# Shaping a nanobody interface against phosphoenolpyruvate–glycerone phosphotransferase

The target is a phosphoenolpyruvate–glycerone phosphotransferase from Eubacteriales, possibly a single domain of the enzyme. The site is almost entirely helical, with exposed hydrophobic side chains among charged and polar ones.

Target sequence: MKKIDIEEMRSLVLAIADRIIASKPLLTEVDSKIGDGDHGIGMETGFLAVQRALDGTSFSTINQLFRQTGMAMLNSMGGASGIIFSSIFLGGIKGMSDVTEITCADFADMMKRSLEAIQKRGNAKLGDKTMVDAFAPACAAMTGYAGEDFAELFARAAEAAYQGVENTKMYVAKFGRAKSLMDRAIGFQDAGATSVWIIWQAAADWARERGTKK

Starting nanobody: EVQLLESGGGEVQPGGSLRLSCAASGFTFSRYAMSWYRQAPGKQREWVSTIYPLDIKLYAESVKGRFTISRDNAKNTLYLQMSSLRAEDTAVYYCAKAKTGLASTREEDYDYWGQGTLVTVKP

Predicted starting complex, target first:
């Protein structure tokens, strides 16, 4: 798969939504170790809203689809998570000319813009024990990919995100409830970073399954 | 070729302990979700526990606090440490490999299964 058009992008976003919703118990478990235990509920809320927003809706551009997705999350999710995770979609299209299909290079550029938007809103950097610890490595992996295969692009993103989540086990949290734990958060992964890994793993699985359906 | 081979089953008294093992080969062990399922006589197979990449562990409510899932990636081996065993834990226990690093408790998310090992908790 060399390009993703509007309907393929809808299918991808819905596959991500389904996997995040199905991962609510996993995310609740991770978040219960060093957080409030409500990250899984928040992610479920946001992606259920995405499913409703994309169901039966016609789009003329990838831009419109991303905007609709981001707004559904922003309007349904509370707190910092809503602002940060919706920025994946809203930030990715910032300043982007309307398109009906995207390449691997286009997608990598969109995710780079998403990361810039996320960091502008939250001030989080690598090592602060946040979703950026998985999202930034995934973006770097996608930018460094010179090929044209979305299955490989997403596999690289998922592996980089996985390693990023592993690395958060060694970090002291700079934000959120985990901040008050200080060194006691060491040994536990960040729930937001774990959600990022799930997103890219779902994308990788989606692209791989489409490759096997010939 | 993916292969899964369970061992460690046997007879035990109520309140006793057993450790099940599942030797795995033919895939990158650490990158897949792995589960234990069990099937009691006359009943449908049920989910027991899952270990995900990143050492994330989930348990069925009926076994929480009594069973511990783990894996040794260097040995490609999945474990289930069972303690405080009850008569209702009597079943054939299966290890299962998910199709990906993520899986629900639905059996269709798993593409390879072991032949099972029998655990009998005496009345």
């Amino acid at each position: 798969m060399k390009k993703i058009d509007i309907e393929e992008m809808r299918s991808l976003v819905l596959a991500i939504a389904d996997r995040i919703i199905a991962s609510k118990p996993l995310l609740t478990e991770v978040d219960s170790k060093i957080g409030d235990g409500d990250h899984g509920i928040g992610m479920e809320t946001g992606f259920l809203a995405v499913q409703r927003a994309l169901d039966g809706t016609s789009f003329s551009t990838i831009n419109q689809l991303f905007r609709q997705t981001g707004m559904a999350m922003l309007n349904s999710m509370g707190g910092a998570s809503g602002i940060i995770f919706s920025s994946i979609f809203l930030g990715g299209i910032k300043g982007m000319s309307d398109v009906t299909e995207i390449t691997c290079a286009d997608f990598a550029d969109m995710m780079k813009r998403s990361l810039e938007a996320i960091q502008k809103r939250g001030n989080a950097k690598l090592g602060d024990k946040t979703m950026v610890d998985a999202f930034a490595p995934a973006c770097a992996a996608m930018t460094g990919y010179a090929g044209e295969d979305f299955a490989e692009l997403f596999a690289r993103a998922a592996e980089a995100a996985y390693q990023g989540v592993e690395n958060t086990k060694m970090y002291v949290a700079k934000f959120g409830r985990a901040k008050s734990l200080m060194d006691r958060a060491i040994g536990f992964q960040d729930a937001g970073a774990t959600s990022v890994w799930i997103i890219w793993q779902a994308a990788a699985d989606w692209a791989r399954e489409r490759g096997t359906k010939k | 070729e993916v292969q899964l081979l369970e061992s460690g089953g046997g007879e035990v008294q109520p309140g006793g302990s057993l450790r099940l093992s599942c030797a795995a080969s033919g895939f990158t062990f650490s990158r897949y979700a792995m589960s234990w399922y069990r099937q009691a006589p006359g009943k449908q197979r049920e989910w027991v526990s899952t270990i995900y990449p990143l050492d994330i562990k989930l348990y069925a409510e009926s076994v929480k606090g009594r069973f511990t899932i783990s894996r040794d990636n260097a040995k490609n081996t999945l474990y289930l440490q069972m303690s405080s065993l009850r008569a209702e834990d009597t079943a054939v226990y299966y290890c299962a490999k998910a199709k990906t690093g993520l899986a629900s408790t639905r059996e269709e998310d798993y593409d390879y299964w072991g032949q099972g090992t029998l655990v009998t908790v005496k009345p």

All structures and binding changes here are computed, not measured, and reflect how a structure prediction model rates each variant's interface. Numbering runs sequentially along each chain.

At the start, the binder's CDR2 lies across target Leu26, Tyr162 and Trp197. CDR3 reaches target Arg19, Gln201 and Asp205, and CDR1 meets target Glu159. Each variant is compared with its parent, the best design so far, and replaces it only if predicted to bind more tightly.

## CDR3 beside target Gln201 and Asp205

T100I replaces a binder threonine that rests against target Asp205 and hydrogen-bonds to it. Predicted affinity falls. Isoleucine still touches Asp205 but has no hydroxyl to offer the carboxylate, so the missing hydrogen bond is the likely cost.

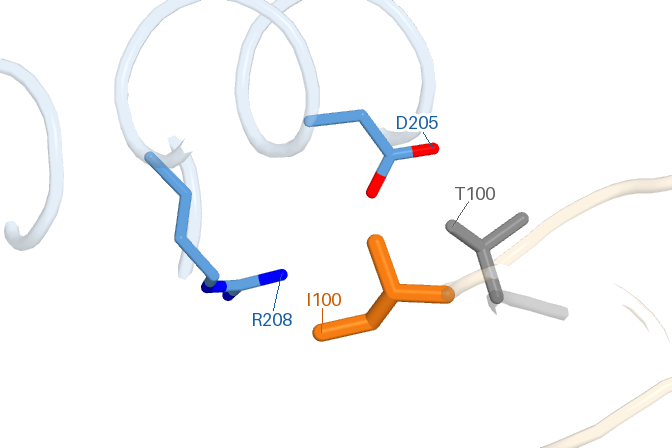
T100I beside target Asp205 and Arg208, with the old side chain gray, the new one orange and target residues blue. Here and below, any dashes link polar atoms that lie close in one sampled model; the text follows the consensus of the predictions, so the two can differ.

G101P changes the next binder residue, a glycine that only grazes target Trp197. This variant is predicted to bind more tightly and becomes the parent. Proline lies against target Gln201, and its ring may also help by restricting a flexible loop.

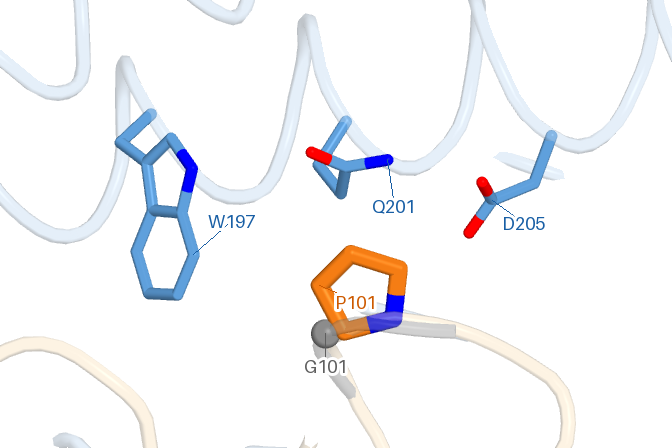
G101P with target Trp197, Gln201 and Asp205.

## CDR2 on the hydrophobic patch

L54Y alters a binder leucine nestled among target Tyr162, Val165, Glu166 and Trp197, its backbone hydrogen-bonded to target Gln189. The result is a large predicted loss. The nanobody can no longer be placed reliably, so there are no new contacts to interpret. One possibility is that a rigid ring tipped with a hydroxyl is too long or polar here.

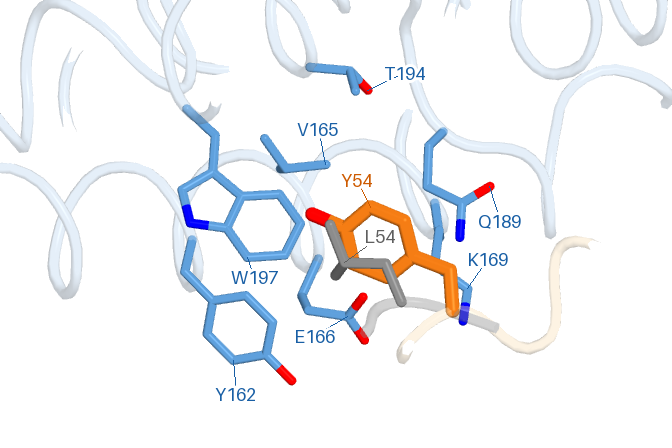
L54Y among target Tyr162, Val165, Glu166, Gln189 and Trp197.

L54F + L58V changes the same leucine together with binder Leu58, which touches target Pro25, Leu26 and Glu29. Predicted affinity is essentially unchanged, and the parent stays. Phenylalanine reproduces the contacts at 54, valine loses Leu26, and binder Arg106 gains a salt bridge to target Asp18. A plain aromatic ring seems to fit, although the substitutions could have offsetting effects.

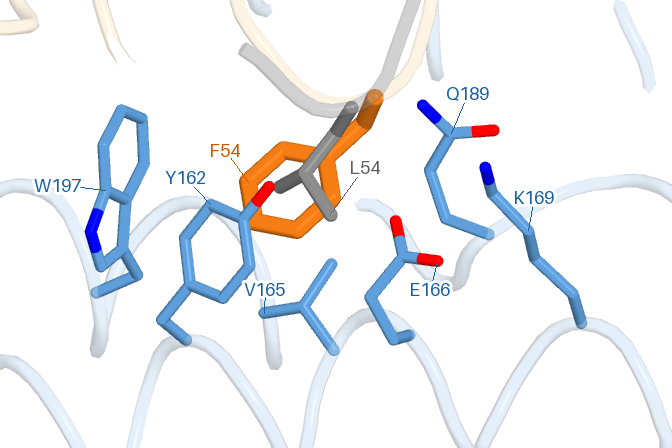
L54F among target Tyr162, Val165, Glu166, Gln189 and Trp197.

## Contacts from CDR3 and CDR1

P101Q exchanges the binder proline lying against target Gln201 for glutamine. The substitution is predicted to weaken binding. Glutamine also touches Gln201, which suggests that proline's advantage comes from its shape or backbone restraint more than from simply reaching that residue.

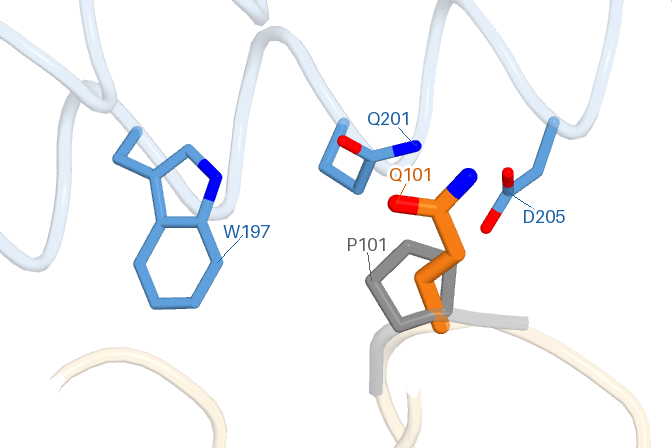
P101Q with target Trp197, Gln201 and Asp205.

In CDR1, R31H replaces the arginine that forms a salt bridge with target Glu159. Predicted affinity falls sharply. Histidine makes no lasting contact with the target, probably because it is shorter and mostly uncharged at neutral pH.

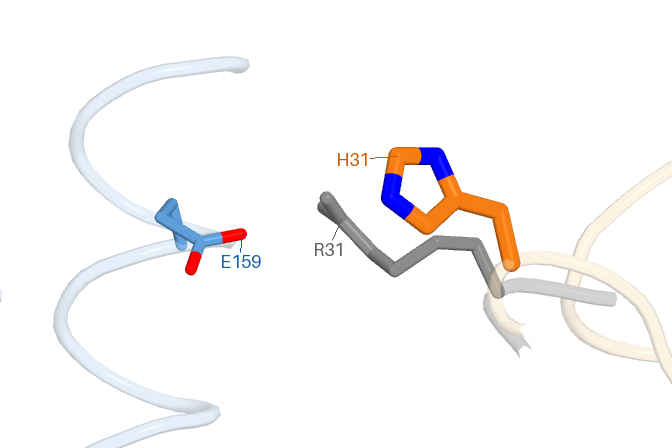
R31H near target Glu159.

L102F enlarges a CDR3 leucine seated against target Arg19, Trp197, Ile198 and Gln201. The variant is predicted to bind more weakly. The ring trades the Arg19 contact for target Leu26 while keeping the others, so a flat side chain may sit less comfortably here than a branched one.

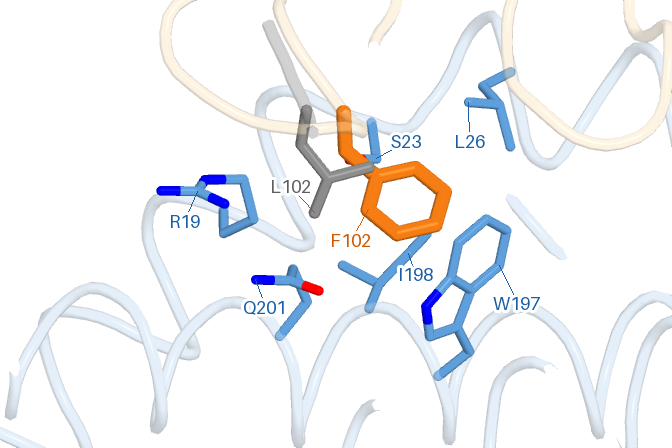
L102F among target Arg19, Leu26, Trp197, Ile198 and Gln201.

T100A + D109N alters both the binder threonine bonded to target Asp205 and the binder aspartate that forms a salt bridge with target Arg19. Predicted affinity is lower. Alanine only brushes Arg19 and Asp205, and asparagine has no stable partner on the target. Either lost polar interaction could be responsible.

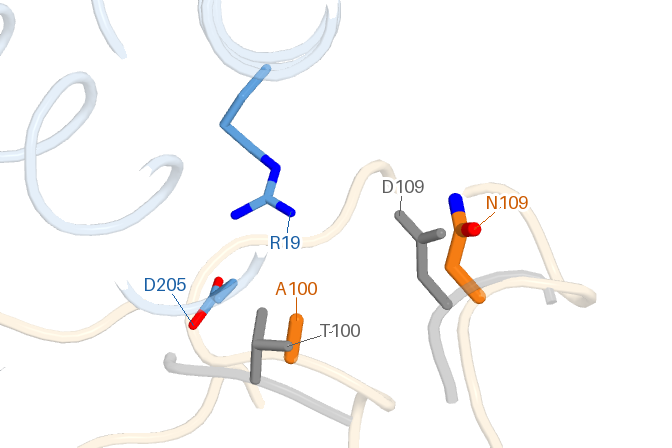
T100A + D109N with target Arg19 and Asp205.

## CDR2 and CDR1 around target Tyr162

L54M + I56T changes the binder leucine on the target's Tyr162 and Trp197 patch, along with an isoleucine touching target Leu26 and Val30. Predicted affinity rises, and both substitutions are carried forward.

Methionine keeps leucine's packing partners and lies against target Gln189, though the backbone hydrogen bond to it is gone. Threonine retains Leu26 and Val30, adds target Glu29 and makes its own hydrogen bond to Gln189. Farther away, binder Arg106 pairs with target Asp18. Flexible packing and a new polar contact plausibly help, but neither substitution can be credited alone.

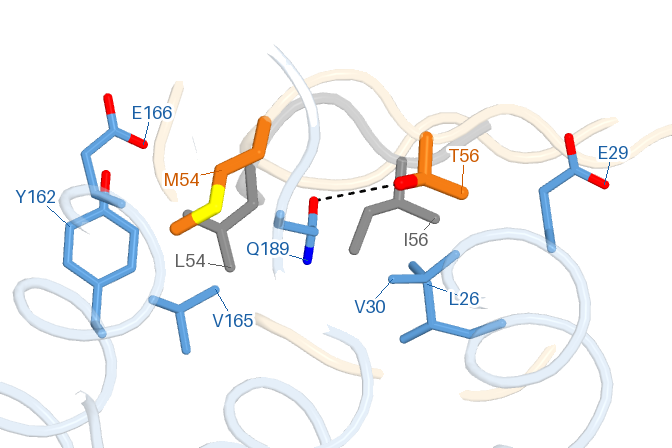
L54M + I56T with target Leu26, Glu29, Val30, Tyr162, Val165, Glu166 and Gln189.

R31M replaces the binder arginine, which in this parent both pairs with target Glu159 and leans on target Tyr162. The outcome is a predicted loss. Methionine holds neither contact, suggesting that a long side chain without a positive charge is not enough.

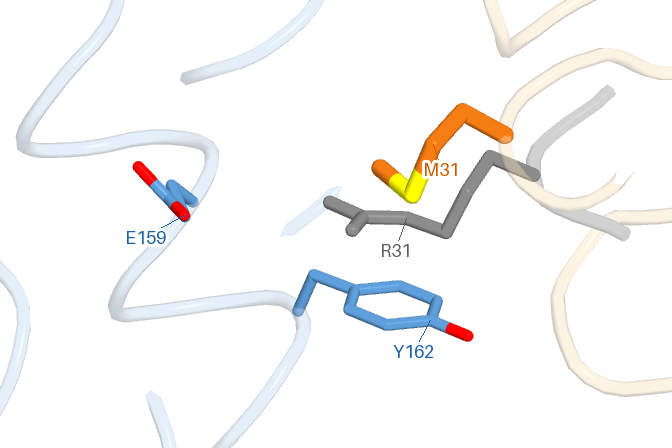
R31M near target Glu159 and Tyr162.

## Polar positions across the loops

T100S trims a methyl group from the binder threonine, now hydrogen-bonded to target Gln201 and Asp205. This is predicted to strengthen binding, and serine joins the parent. It keeps only the Asp205 bond, while the backbone of binder Leu102 gains one to target Arg19. A smaller residue that preserves the hydroxyl may let the loop settle better.

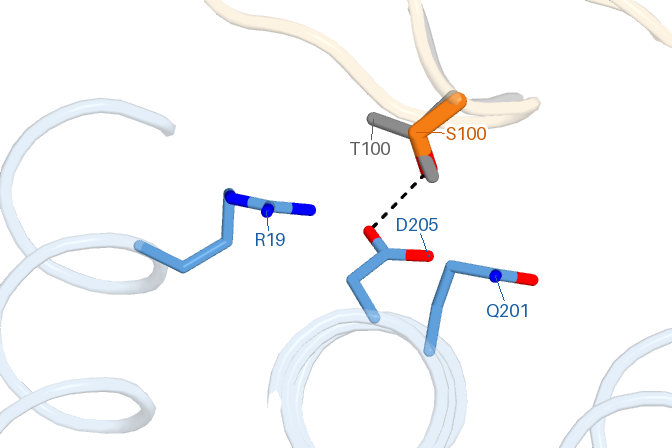
T100S with target Arg19, Gln201 and Asp205.

T56H acts on the CDR2 threonine that touches target Leu26, Glu29 and Val30 and hydrogen-bonds to target Gln189. Predicted affinity falls. Histidine still bonds to Gln189 but loses Glu29, and the backbone bond from binder Leu102 to target Arg19 disappears. The bulkier ring may shift how the nanobody sits.

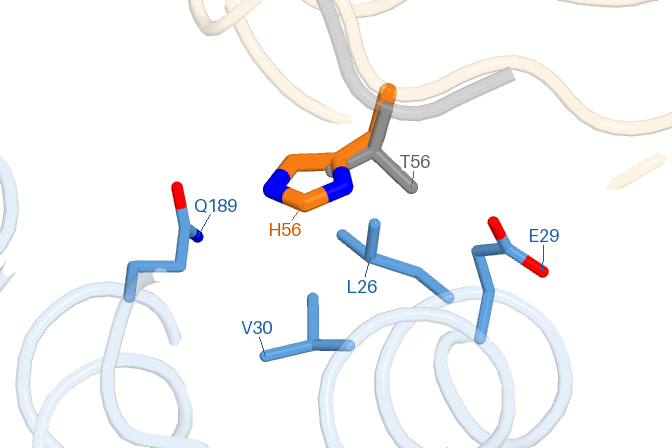
T56H with target Leu26, Glu29, Val30 and Gln189.

R31Q puts a neutral amide in place of the binder arginine that meets target Glu159 and Tyr162. The variant is predicted to bind much more weakly. Like histidine and methionine, glutamine finds no persistent contact. The lost salt bridge is the likely common cause, though it does not explain why methionine costs less.

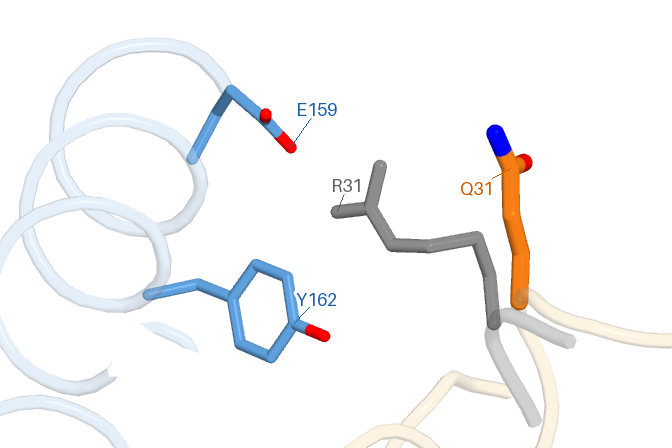
R31Q near target Glu159 and Tyr162.

D55G removes the side chain of a CDR2 aspartate that has no consistent contact with the target. Predicted affinity is higher, making this the new parent. Glycine has no such contact either, but nearby the backbone of binder Met54 gains a hydrogen bond to target Lys169, and binder Pro53 moves from target Trp197 to Tyr162. The effect appears indirect, perhaps arising from backbone freedom or the removal of a negative charge.

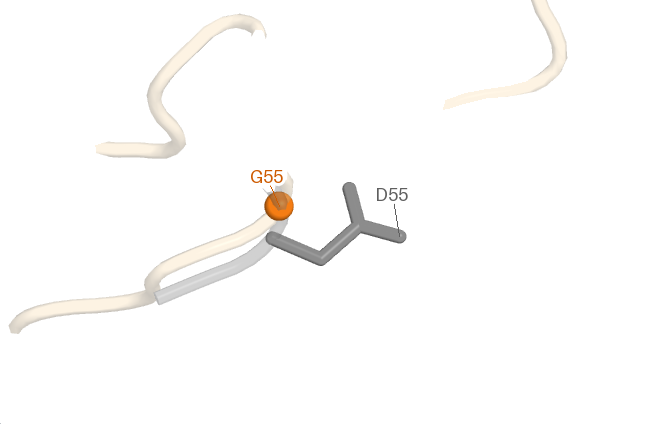
D55G, with no target residue close enough to be drawn.

## CDR3 near target Arg19

S100D places a carboxylate where the binder serine hydrogen-bonds to target Asp205. A large predicted loss follows. The aspartate forms a salt bridge with target Arg19 but also sits close to the negative Asp205, and binder Met54 loses target Tyr162 and Val165. Repulsion in place of a hydrogen bond probably outweighs the new pairing.

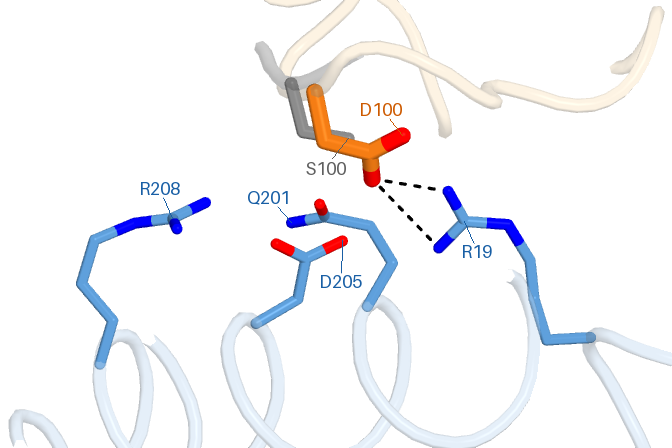
S100D with target Arg19, Gln201, Asp205 and Arg208.

L102Y returns to the binder leucine against target Arg19, Trp197, Ile198 and Gln201. Predicted affinity is lower. Tyrosine keeps those partners, reaches target Leu26 and hydrogen-bonds to target Ser23, but binder Asp109 loses its salt bridge to Arg19. As with phenylalanine, a ring seems to disturb the arrangement around that arginine, so added contacts need not mean a better fit.

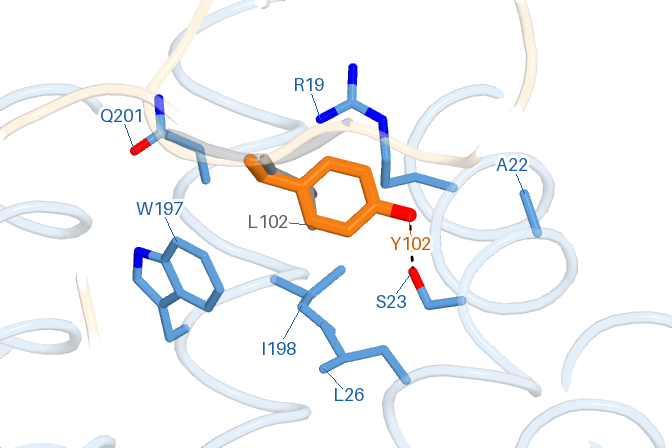
L102Y among target Arg19, Ser23, Leu26, Trp197, Ile198 and Gln201.

## CDR2 packing and binder Arg106

M54W + R106H changes the binder methionine lying among target Tyr162, Val165, Glu166, Gln189 and Trp197, and the CDR3 arginine that pairs with target Asp18 near the like-charged target Arg19. The pair is predicted to weaken binding greatly. No dependable complex emerges, so contacts cannot settle the cause. Tryptophan may be too bulky, the salt bridge may be missed, or both.

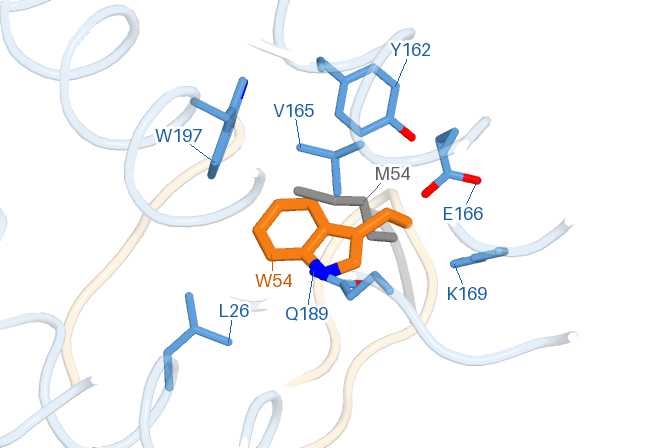
M54W among target Tyr162, Val165, Glu166, Lys169, Gln189 and Trp197.

L58Y + R106N alters that same arginine and the binder leucine resting on target Pro25, Leu26 and Glu29. Predicted affinity falls steeply, and again the nanobody's placement is uncertain. Both variants that replace binder Arg106 fare poorly, but each also adds a large aromatic residue to CDR2, so the arginine's role remains unresolved.

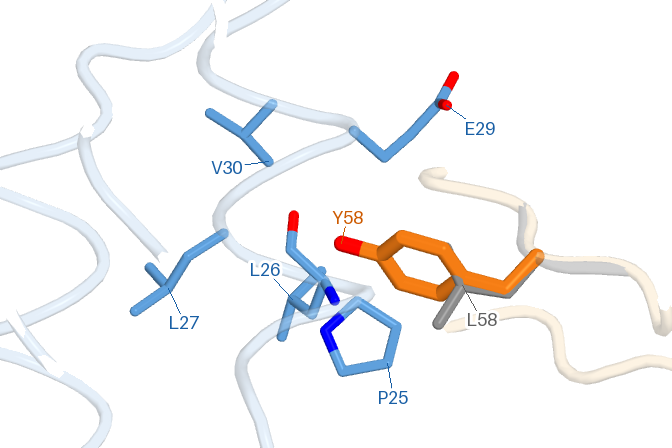
L58Y, laid onto the earlier design's pose, with target Pro25, Leu26, Leu27, Glu29 and Val30.

## The whole interface

The best design carries L54M + D55G + I56T + T100S + G101P. It is predicted to bind much more tightly than the starting nanobody, and its interface is modelled with confidence.

Final sequence: EVQLLESGGGEVQPGGSLRLSCAASGFTFSRYAMSWYRQAPGKQREWVSTIYPMGTKLYAESVKGRFTISRDNAKNTLYLQMSSLRAEDTAVYYCAKAKSPLASTREEDYDYWGQGTLVTVKP

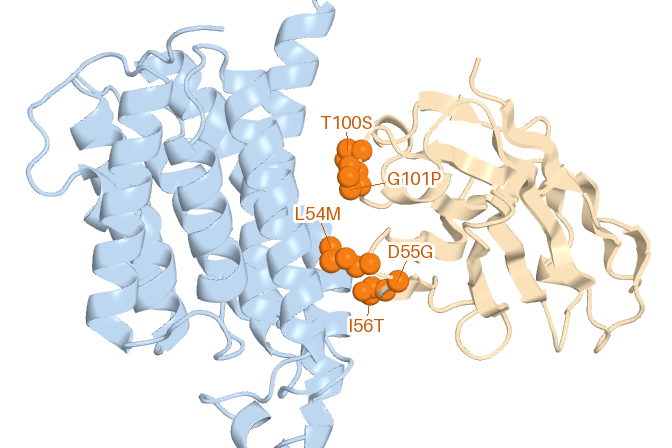
The final complex, with the target pale blue, the binder pale orange and side chains that differ from the start as orange spheres.

The predictions favor moderately sized side chains on this target's hydrophobic surfaces. Binder Met54 covers the patch around target Tyr162 and Trp197, favored jointly with a compact Thr56 that hydrogen-bonds to target Gln189. Binder Tyr52 and Leu58 rest on target Leu26, while leucine at binder position 102 suits the surface at target Trp197 and Ile198. Glycine at binder position 55 and proline at 101 are also preferred, probably for the loop shapes they allow.

Among polar contacts, the predictions favor arginine at binder position 31 facing target Glu159, and a small hydroxyl side chain at 100, preferably serine, facing target Asp205. The salt bridges from binder Arg106 and Asp109 to target Asp18 and Arg19 look worth keeping, though neither residue is tested alone.

On the binder, the predictions argue against losing the charge at 31, placing an acid or a purely hydrophobic residue at 100, and introducing histidine at 56, aromatic rings at 102 or tyrosine at 54. Tryptophan at 54 and tyrosine at 58 are also suspect, on the weaker evidence of paired substitutions.